# An antibody Fv against an HTH LytTR-type domain-containing protein

Target sequence: QQAPLVTEPAFAYFKTDKRLEQVLFADIEYVEALGDYLRIFLPDRNIVTHLTVKKLLEILPNGLFVRVHRSHIVQLRHIRSMEGNMLRLSSGKELLIGPNYRDEVRNLMKQRLANP

Starting Fv, numbered sequentially along each chain: VH: EVQLVESGGDLVKPGGSLKLSCAASRFEFELYLMSWVRQTPDKRLEWVATIVLYGSRIYYPDSVKGRFTISRDNAKNTLYLQMSSLRSEDTAMYYCARHWDYVMAYWGQGTSVTVSS VL: DVVMTQTPLSLPVSLGDQASISCRSSQSLVDSNGTAYLHWYLQKPGQSPKVLMYKATNRFSGVSDRFSGSGSGTDFTLKISRVEAEDLGVYFCSQFQQGRSTFGAGTKLELK

This is the structural model for those sequences.
Amino acid sequence: QQAPLVTEPAFAYFKTDKRLEQVLFADIEYVEALGDYLRIFLPDRNIVTHLTVKKLLEILPNGLFVRVHRSHIVQLRHIRSMEGNMLRLSSGKELLIGPNYRDEVRNLMKQRLANP
Amino acid sequence: EVQLVESGGDLVKPGGSLKLSCAASRFEFELYLMSWVRQTPDKRLEWVATIVLYGSRIYYPDSVKGRFTISRDNAKNTLYLQMSSLRSEDTAMYYCARHWDYVMAYWGQGTSVTVSS
Amino acid sequence: DVVMTQTPLSLPVSLGDQASISCRSSQSLVDSNGTAYLHWYLQKPGQSPKVLMYKATNRFSGVSDRFSGSGSGTDFTLKISRVEAEDLGVYFCSQFQQGRSTFGAGTKLELK
Repeated sequence: QQAPLVTEPAFAYFKTDKRLEQVLFADIEYVEALGDYLRIFLPDRNIVTHLTVKKLLEILPNGLFVRVHRSHIVQLRHIRSMEGNMLRLSSGKELLIGPNYRDEVRNLMKQRLANP
Repeated sequence: EVQLVESGGDLVKPGGSLKLSCAASRFEFELYLMSWVRQTPDKRLEWVATIVLYGSRIYYPDSVKGRFTISRDNAKNTLYLQMSSLRSEDTAMYYCARHWDYVMAYWGQGTSVTVSS
Repeated sequence: DVVMTQTPLSLPVSLGDQASISCRSSQSLVDSNGTAYLHWYLQKPGQSPKVLMYKATNRFSGVSDRFSGSGSGTDFTLKISRVEAEDLGVYFCSQFQQGRSTFGAGTKLELK
């Protein structure tokens, strides 16, 4: 969407070991859980923050992000392909969709199918 | 496959200005980090600018900061480099590059800039 | 500023030789996840640079398995098991972190 000049910013501040980091949600490719921490993957850097997957999902805009694994959240537009249960992201990252997340992932992608 | 085509390179005098363009096609331009990299006559590579997907973060080395401005028009799939206060050491082949997984994976053919009296 | 130092700057070889190129950085390129943000590019005569290896050890799509990368921290190596004519050119190492990149001076791989 090219006209968000007057829209509310879709961002949050995340605490890191050095500072608060502003992250626009549109910049996030995917998120990986590592113990008690999340690693948020941006095109130019990674952010490591103390937060749960569940809490981050509450912050993220509905319909734009999907949990694909107990430990992974992905921005839907960055899913470049799906073959079986394997997703390939813009960065080249490959993720196997966890068993409990397959229906939700497939339903969200189905909403964007050109040939349903 | 990814296609990047630079243009706008020219011969200019010191102190002059020039705007380079990079036309991108065959991929969703707005999903990718973009950079300009130059190759000087001695064949050394020097990164000169990076712009994030929507322009929220922009990076320059000290050698060009304040003189060069990177921008992008995602609707036109075009990356730009506005250069001002040009110096002889800015003489180089300027490449547009698309990142993938933190590496500059795709480069254009380059456009030549010569700064000479 | 992360300084990238390549050795040698010129590497004369015969076809079929094994070749080894070193790259040293002024500070660690490895993040807390163990990922090394060290990349290798090859520029053949008359062409723009092309990515060869990324994140130290990964071959980019279409790159021959004769190429291998290794190293961690500040010391990295690119090896070519059997040099072929299409491998000739200038090899650059590079780092990319926090939106910023720096390149080594290049290693020219050329026939004796």

All structures and outcomes here came from computational predictions assessed at the binding interface, not from measurements.

## The target's Pro43–Asp44 loop and its flanks

The first variant was VH L33G, which removed a leucine lying against target Pro43 and Asp44. It ranked far worse than the starting design, and no reliable complex was predicted. Glycine has no side chain, so it probably left a gap against this loop and may also have loosened CDR-H1.

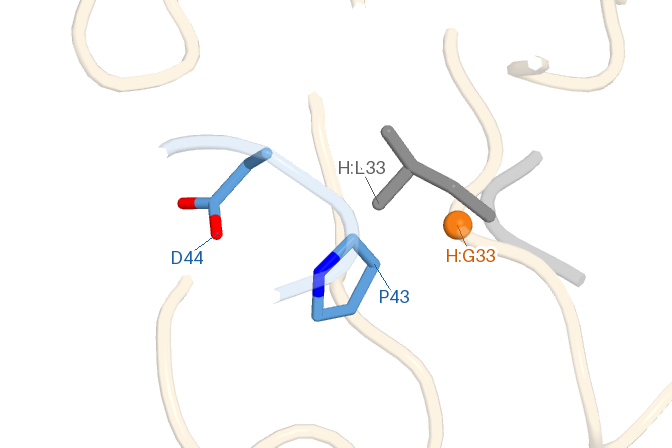
VH L33G beside target Pro43 and Asp44, with the old side chain gray, the new one orange and target residues blue. These views use one predicted model apiece and draw its polar contacts as dashes; the text follows the consensus of the predictions, so the two can differ.

VH D101T was paired with VL Q98Y. VH Asp101 had touched target Ser91, while VL Gln98 had rested on target Arg45 and formed a backbone-to-backbone hydrogen bond with Asp44. Predicted binding was much weaker, with no dependable pose. A bulky tyrosine might have disturbed the backbone pairing, but either mutation could have been responsible.

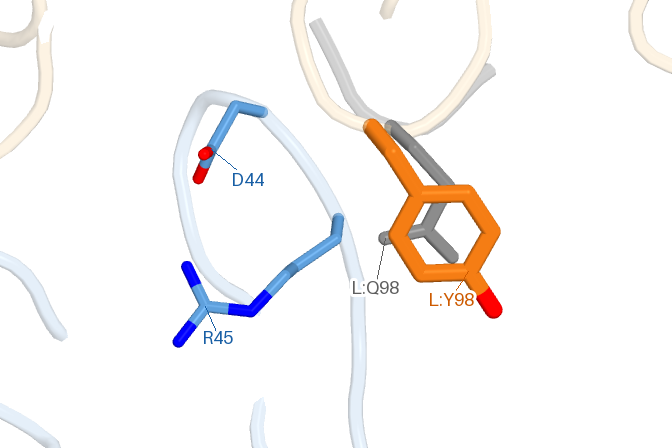
VL Q98Y with target Asp44 and Arg45.

Next came VH W100L with VL N33F. VH Trp100 had hydrogen-bonded to the backbone of target Ser90 and Ser91 and packed against Ser91 and Gly92; VL Asn33 had touched target Arg39. The ranking was essentially unchanged, so the starting design stayed. VH Leu100 kept only the Ser91 contact, which VH Asp101 lost, while VL Phe33 spread across target Leu34, Arg39 and Val48. Gains at one site may have offset losses at the other.

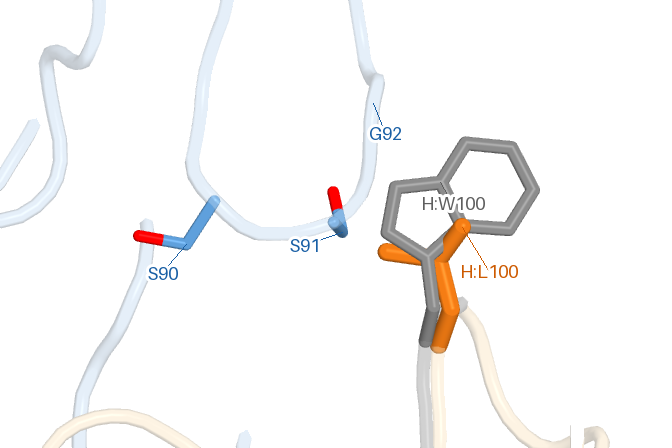
VH W100L with target Ser90, Ser91 and Gly92.

VH Y54R and R57I changed two CDR-H2 residues. VH Tyr54 had lain on target Ala26 and hydrogen-bonded to Arg77. VH Arg57 had formed salt bridges with target Asp27 and Asp44, although it sat near the like-charged Arg45. The pair ranked far worse and could not be placed with confidence. Removing the salt bridges and moving a positive charge toward target Arg77 were both plausible causes.

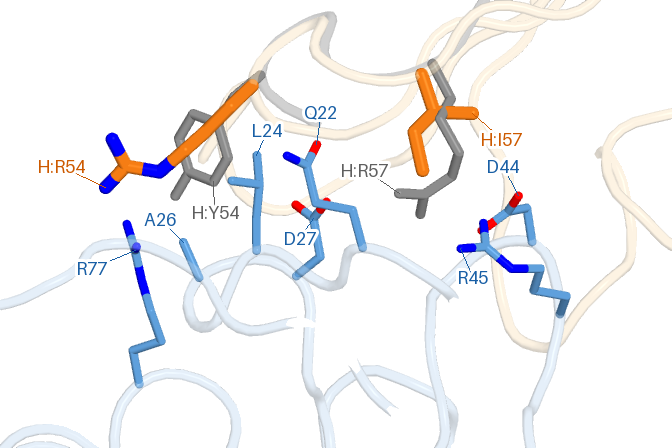
VH Y54R and R57I with target Ala26, Asp27, Asp44, Arg45 and Arg77.

VH V52T gave a hydroxyl to a position that packed against target Asp44. This mutation was predicted to strengthen binding, and the variant became the running best. VH Thr52 retained the contact, while VH Arg57 lost its salt bridge to target Asp27. The contacts did not explain the gain, although threonine, similar in shape to valine but more polar, may be a better neighbor for a carboxylate.

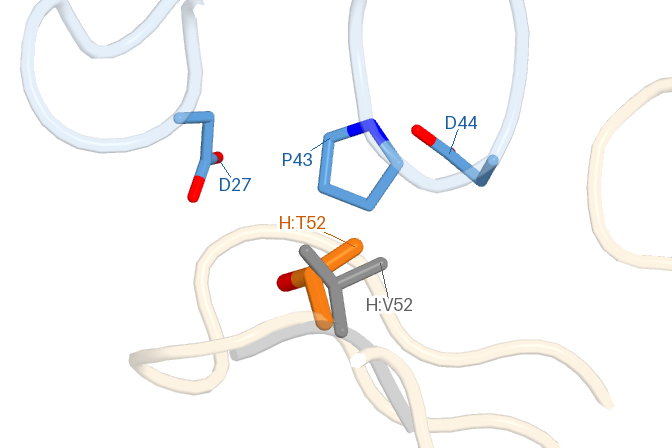
VH V52T with target Asp27, Pro43 and Asp44.

On that background, VH L33F enlarged the leucine against target Pro43 and Asp44, and VL F96T shrank a phenylalanine against Asp44. The variant ranked far below the running best and yielded no trustworthy pose. Crowding on one side of the loop or lost packing on the other could have accounted for this. Together with the glycine result, it suggested that VH position 33 might need a medium-sized side chain.

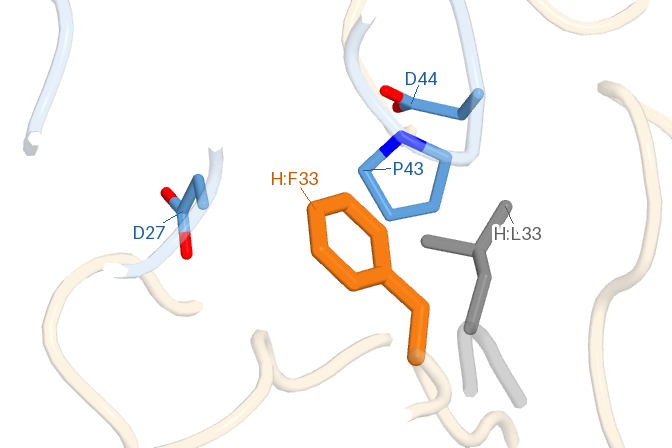
VH L33F with target Asp27, Pro43 and Asp44.

## The basic patch at target Arg77 and Arg80

VH E28P and E30D were introduced together. By this stage VH Glu28 only grazed target Arg80, whereas VH Glu30 both packed against target Arg77 and formed a salt bridge with it. Predicted binding was stronger, and both mutations entered the running best. VH Pro28 lay against target Arg80, and the shorter VH Asp30 preserved the salt bridge. Proline may have steadied CDR-H1 at the cost of a little-used charge, but neither mutation was tested alone.

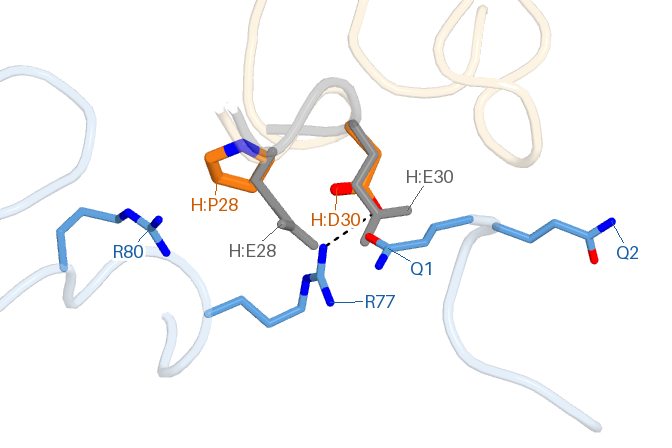
VH E28P and E30D with target Arg77 and Arg80.

VH Y54R was then tried by itself, replacing a tyrosine that now touched target Gln2 and Ala26. It ranked far worse. The arginine still reached target Ala26 but brought its positive charge close to Arg77, so repulsion and loss of the aromatic ring were likely causes. This mutation might therefore have been enough to explain the earlier result with VH R57I.

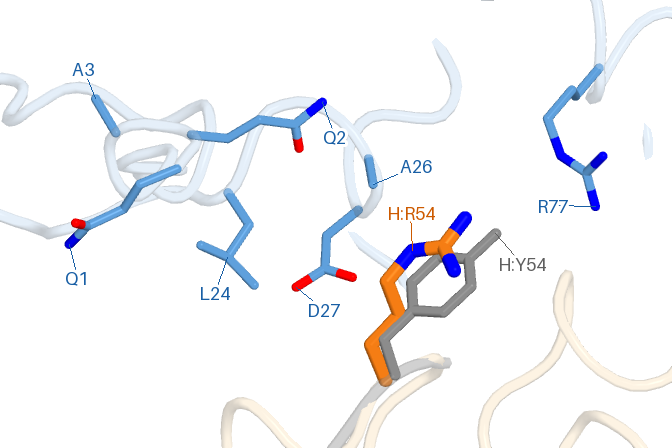
VH Y54R with target Gln2, Ala26 and Arg77.

## The target strands carrying Arg39 and Asn46, and nearby loops

VL Y37R replaced a tyrosine that hydrogen-bonded to target Asn46. The mutation was predicted to weaken binding. The arginine scarcely reached Asn46, and two other hydrogen bonds disappeared: VL Ser32 to target Arg39, and VL Gln98 to the target Asp44 backbone. VH Tyr102 gained contact with target Pro43, apparently too little to compensate. The rigid tyrosine had probably helped hold VL in position.

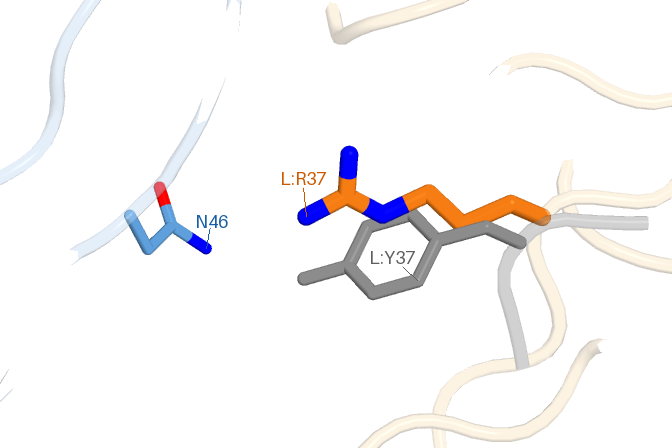
VL Y37R with target Asn46.

Another variant combined VH D30Y and Y102D. VH Asp30 had supplied the salt bridge to target Arg77; VH Tyr102 had hydrogen-bonded to the backbone of target Leu42 and Arg45 and packed against Asp44 and Arg45. Predicted binding was far weaker, and no convincing complex emerged. The pair removed a charge partner and a well-connected ring, and may have put a repelling carboxylate near target Asp44. Their separate effects remained unknown.

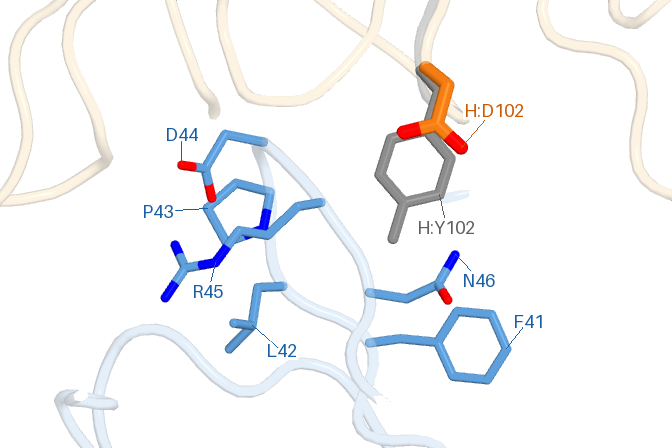
VH Y102D, laid onto the earlier design's pose, with target Leu42, Pro43, Asp44 and Arg45.

VL N33F returned, this time with VH W100T. VL Asn33 had touched target Arg39, and VH Trp100 had covered target Ser91 and Gly92, with a hydrogen bond to the Ser91 backbone. The combination ranked better and became the running best. VL Phe33 again covered target Leu34, Arg39 and Val48, VH Thr100 touched only Ser91, and VL Ser32 lost its hydrogen bond to Arg39. The ring probably suited this largely hydrophobic patch, and threonine may have suited the serine-rich loop better than leucine had. The background had changed since the leucine variant, however, so neither mutation could be credited alone.

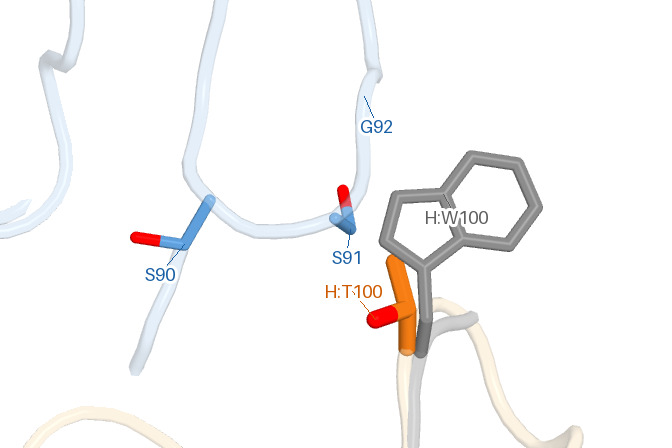
VH W100T with target Ser90, Ser91 and Gly92.

## The surfaces around target Arg45, Asp44, Leu24 and Leu34

VH L31D was tested with VH R57K. VH Leu31 had packed against target Arg77, His78 and Arg80. VH Arg57 now formed a salt bridge with target Glu21 and lay against Arg45 despite their like charges. The variant ranked far worse, even though VH Asp31 formed salt bridges with both target Arg77 and Arg80 and still touched His78. VH Lys57 lost the Glu21 bridge but stayed near Arg45, and VH Thr52 lost contact with target Pro43. New ion pairs may not have repaid the lost packing and the cost of stripping water from aspartate, or the lysine may have been responsible.

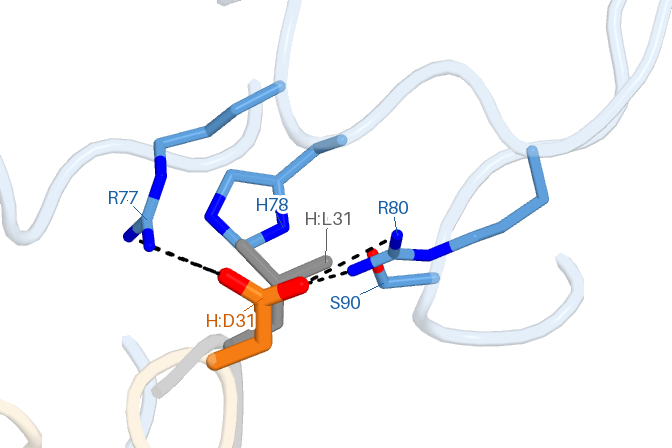
VH L31D with target Arg77, His78 and Arg80.

In CDR-L3, VL F96N and Q97K replaced a phenylalanine resting on target Asp44 and a glutamine that only brushed it. They were predicted to weaken binding greatly. Neither new residue held a stable target contact, and VL Gln98 and Gly99 both lost their backbone hydrogen bonds to Asp44. VH Arg57 switched its salt bridge from target Glu21 to Asp44. The original side chains had probably supported the loop shape needed for backbone pairing.

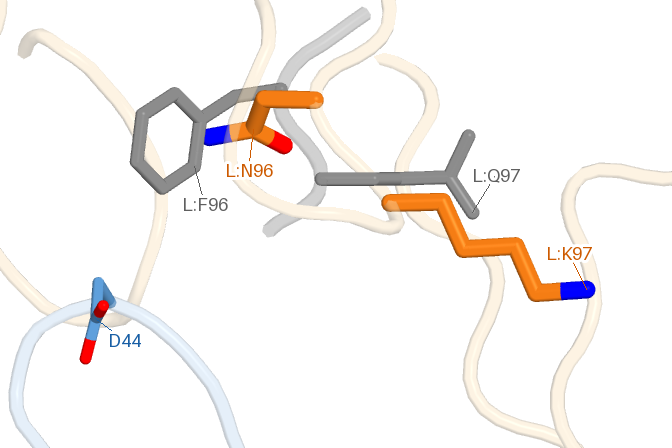
VL F96N and Q97K with target Asp44.

VH Y54I and VL F33L exchanged two rings for aliphatic side chains. VH Tyr54 had been lying on target Leu24 and Ala26, and VL Phe33 on target Leu34, Arg39 and Val48. This variant ranked worse. VL Leu33 kept all its partners, and VL Thr35 and Tyr37 gained hydrogen bonds to target Arg39. VH Ile54, however, only skimmed target Leu24 and Asp27, and VH Arg57 lost its bridge to Glu21. The contacts pointed to VH as the likelier source of the loss.

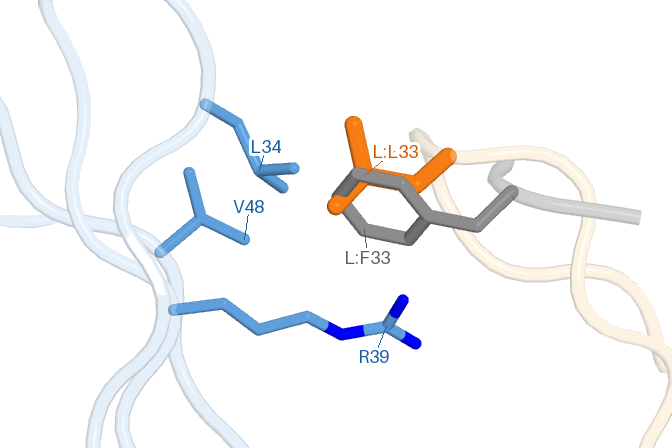
VL F33L with target Leu34, Arg39 and Val48.

VH R57S and T100F altered the arginine that touched target Glu21 and Arg45 and the threonine on target Ser91. Predicted binding was weaker. VH Phe100 added contact with target Gly92, but VH Ser57 hardly reached Asp44 or Arg45, and VH Ser56 lost its packing on target Leu24. Removing the like-charge pairing may not have made up for losing arginine's reach and salt bridge, although the phenylalanine could also have contributed.

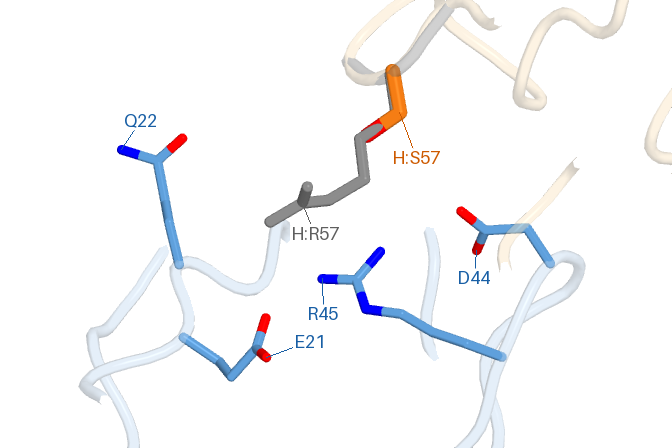
VH R57S with target Glu21, Asp44 and Arg45.

VH Y59N shortened a tyrosine that packed against target Asp44 and hydrogen-bonded to it. The variant ranked about level with the running best and was not retained. The asparagine made only glancing contact, and VH Thr52 lost its packing on target Pro43 and Asp44. VH Arg57 left target Glu21 to pack and form a salt bridge with Asp44, which may have compensated.

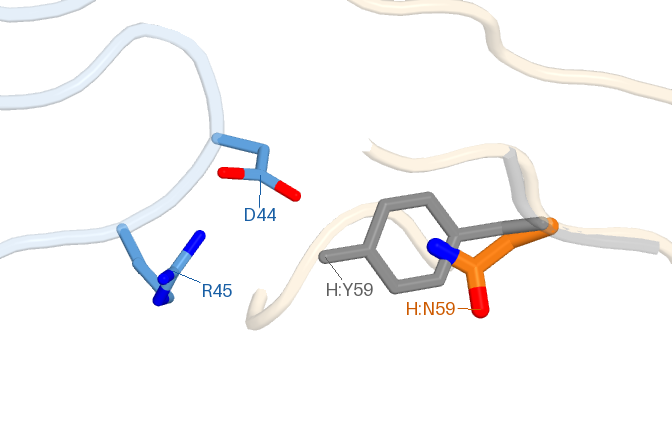
VH Y59N with target Asp44 and Arg45.

## What this target wants from a binder

The overall best design carried VH E28P, E30D, V52T and W100T with VL N33F. It ranked far better than the start, and its interface was predicted with confidence.

Final Fv: VH: EVQLVESGGDLVKPGGSLKLSCAASRFPFDLYLMSWVRQTPDKRLEWVATITLYGSRIYYPDSVKGRFTISRDNAKNTLYLQMSSLRSEDTAMYYCARHTDYVMAYWGQGTSVTVSS VL: DVVMTQTPLSLPVSLGDQASISCRSSQSLVDSFGTAYLHWYLQKPGQSPKVLMYKATNRFSGVSDRFSGSGSGTDFTLKISRVEAEDLGVYFCSQFQQGRSTFGAGTKLELK

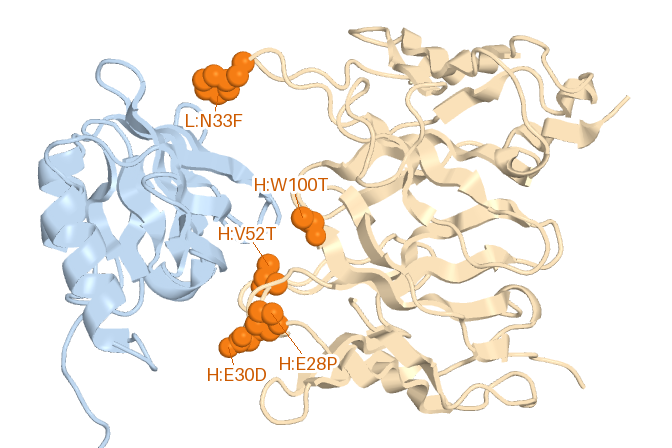
The whole final complex, with the target pale blue, the binder pale orange and side chains that differ from the start as orange spheres.

The predictions favored a close fit around the target's Pro43–Asp44 loop: medium-sized VH Leu33, small polar VH Thr52, aromatic VH Tyr102 and VL Phe96, and backbone hydrogen bonds from VL Gln98 and Gly99. VL Tyr37 added a hydrogen bond to target Asn46, while VH Tyr59 appeared replaceable.

At the target's basic patch, they favored acidic VH Asp30 for Arg77, with nonpolar VH Pro28 and Leu31 alongside. The best design also placed rings on two hydrophobic patches, VH Tyr54 on target Leu24 and Ala26 and VL Phe33 on target Leu34 and Val48. Small VH Thr100 sufficed at target Ser91, and every variant replacing the long, charged VH Arg57 ranked worse. Most of these preferences rested on paired mutations and remained tentative.

The clearest things to avoid, each tested alone, were glycine at VH position 33 and arginine at VH position 54 or VL position 37. More broadly, the predictions did not favor adding salt bridges in variants that also gave up packing or backbone hydrogen bonds.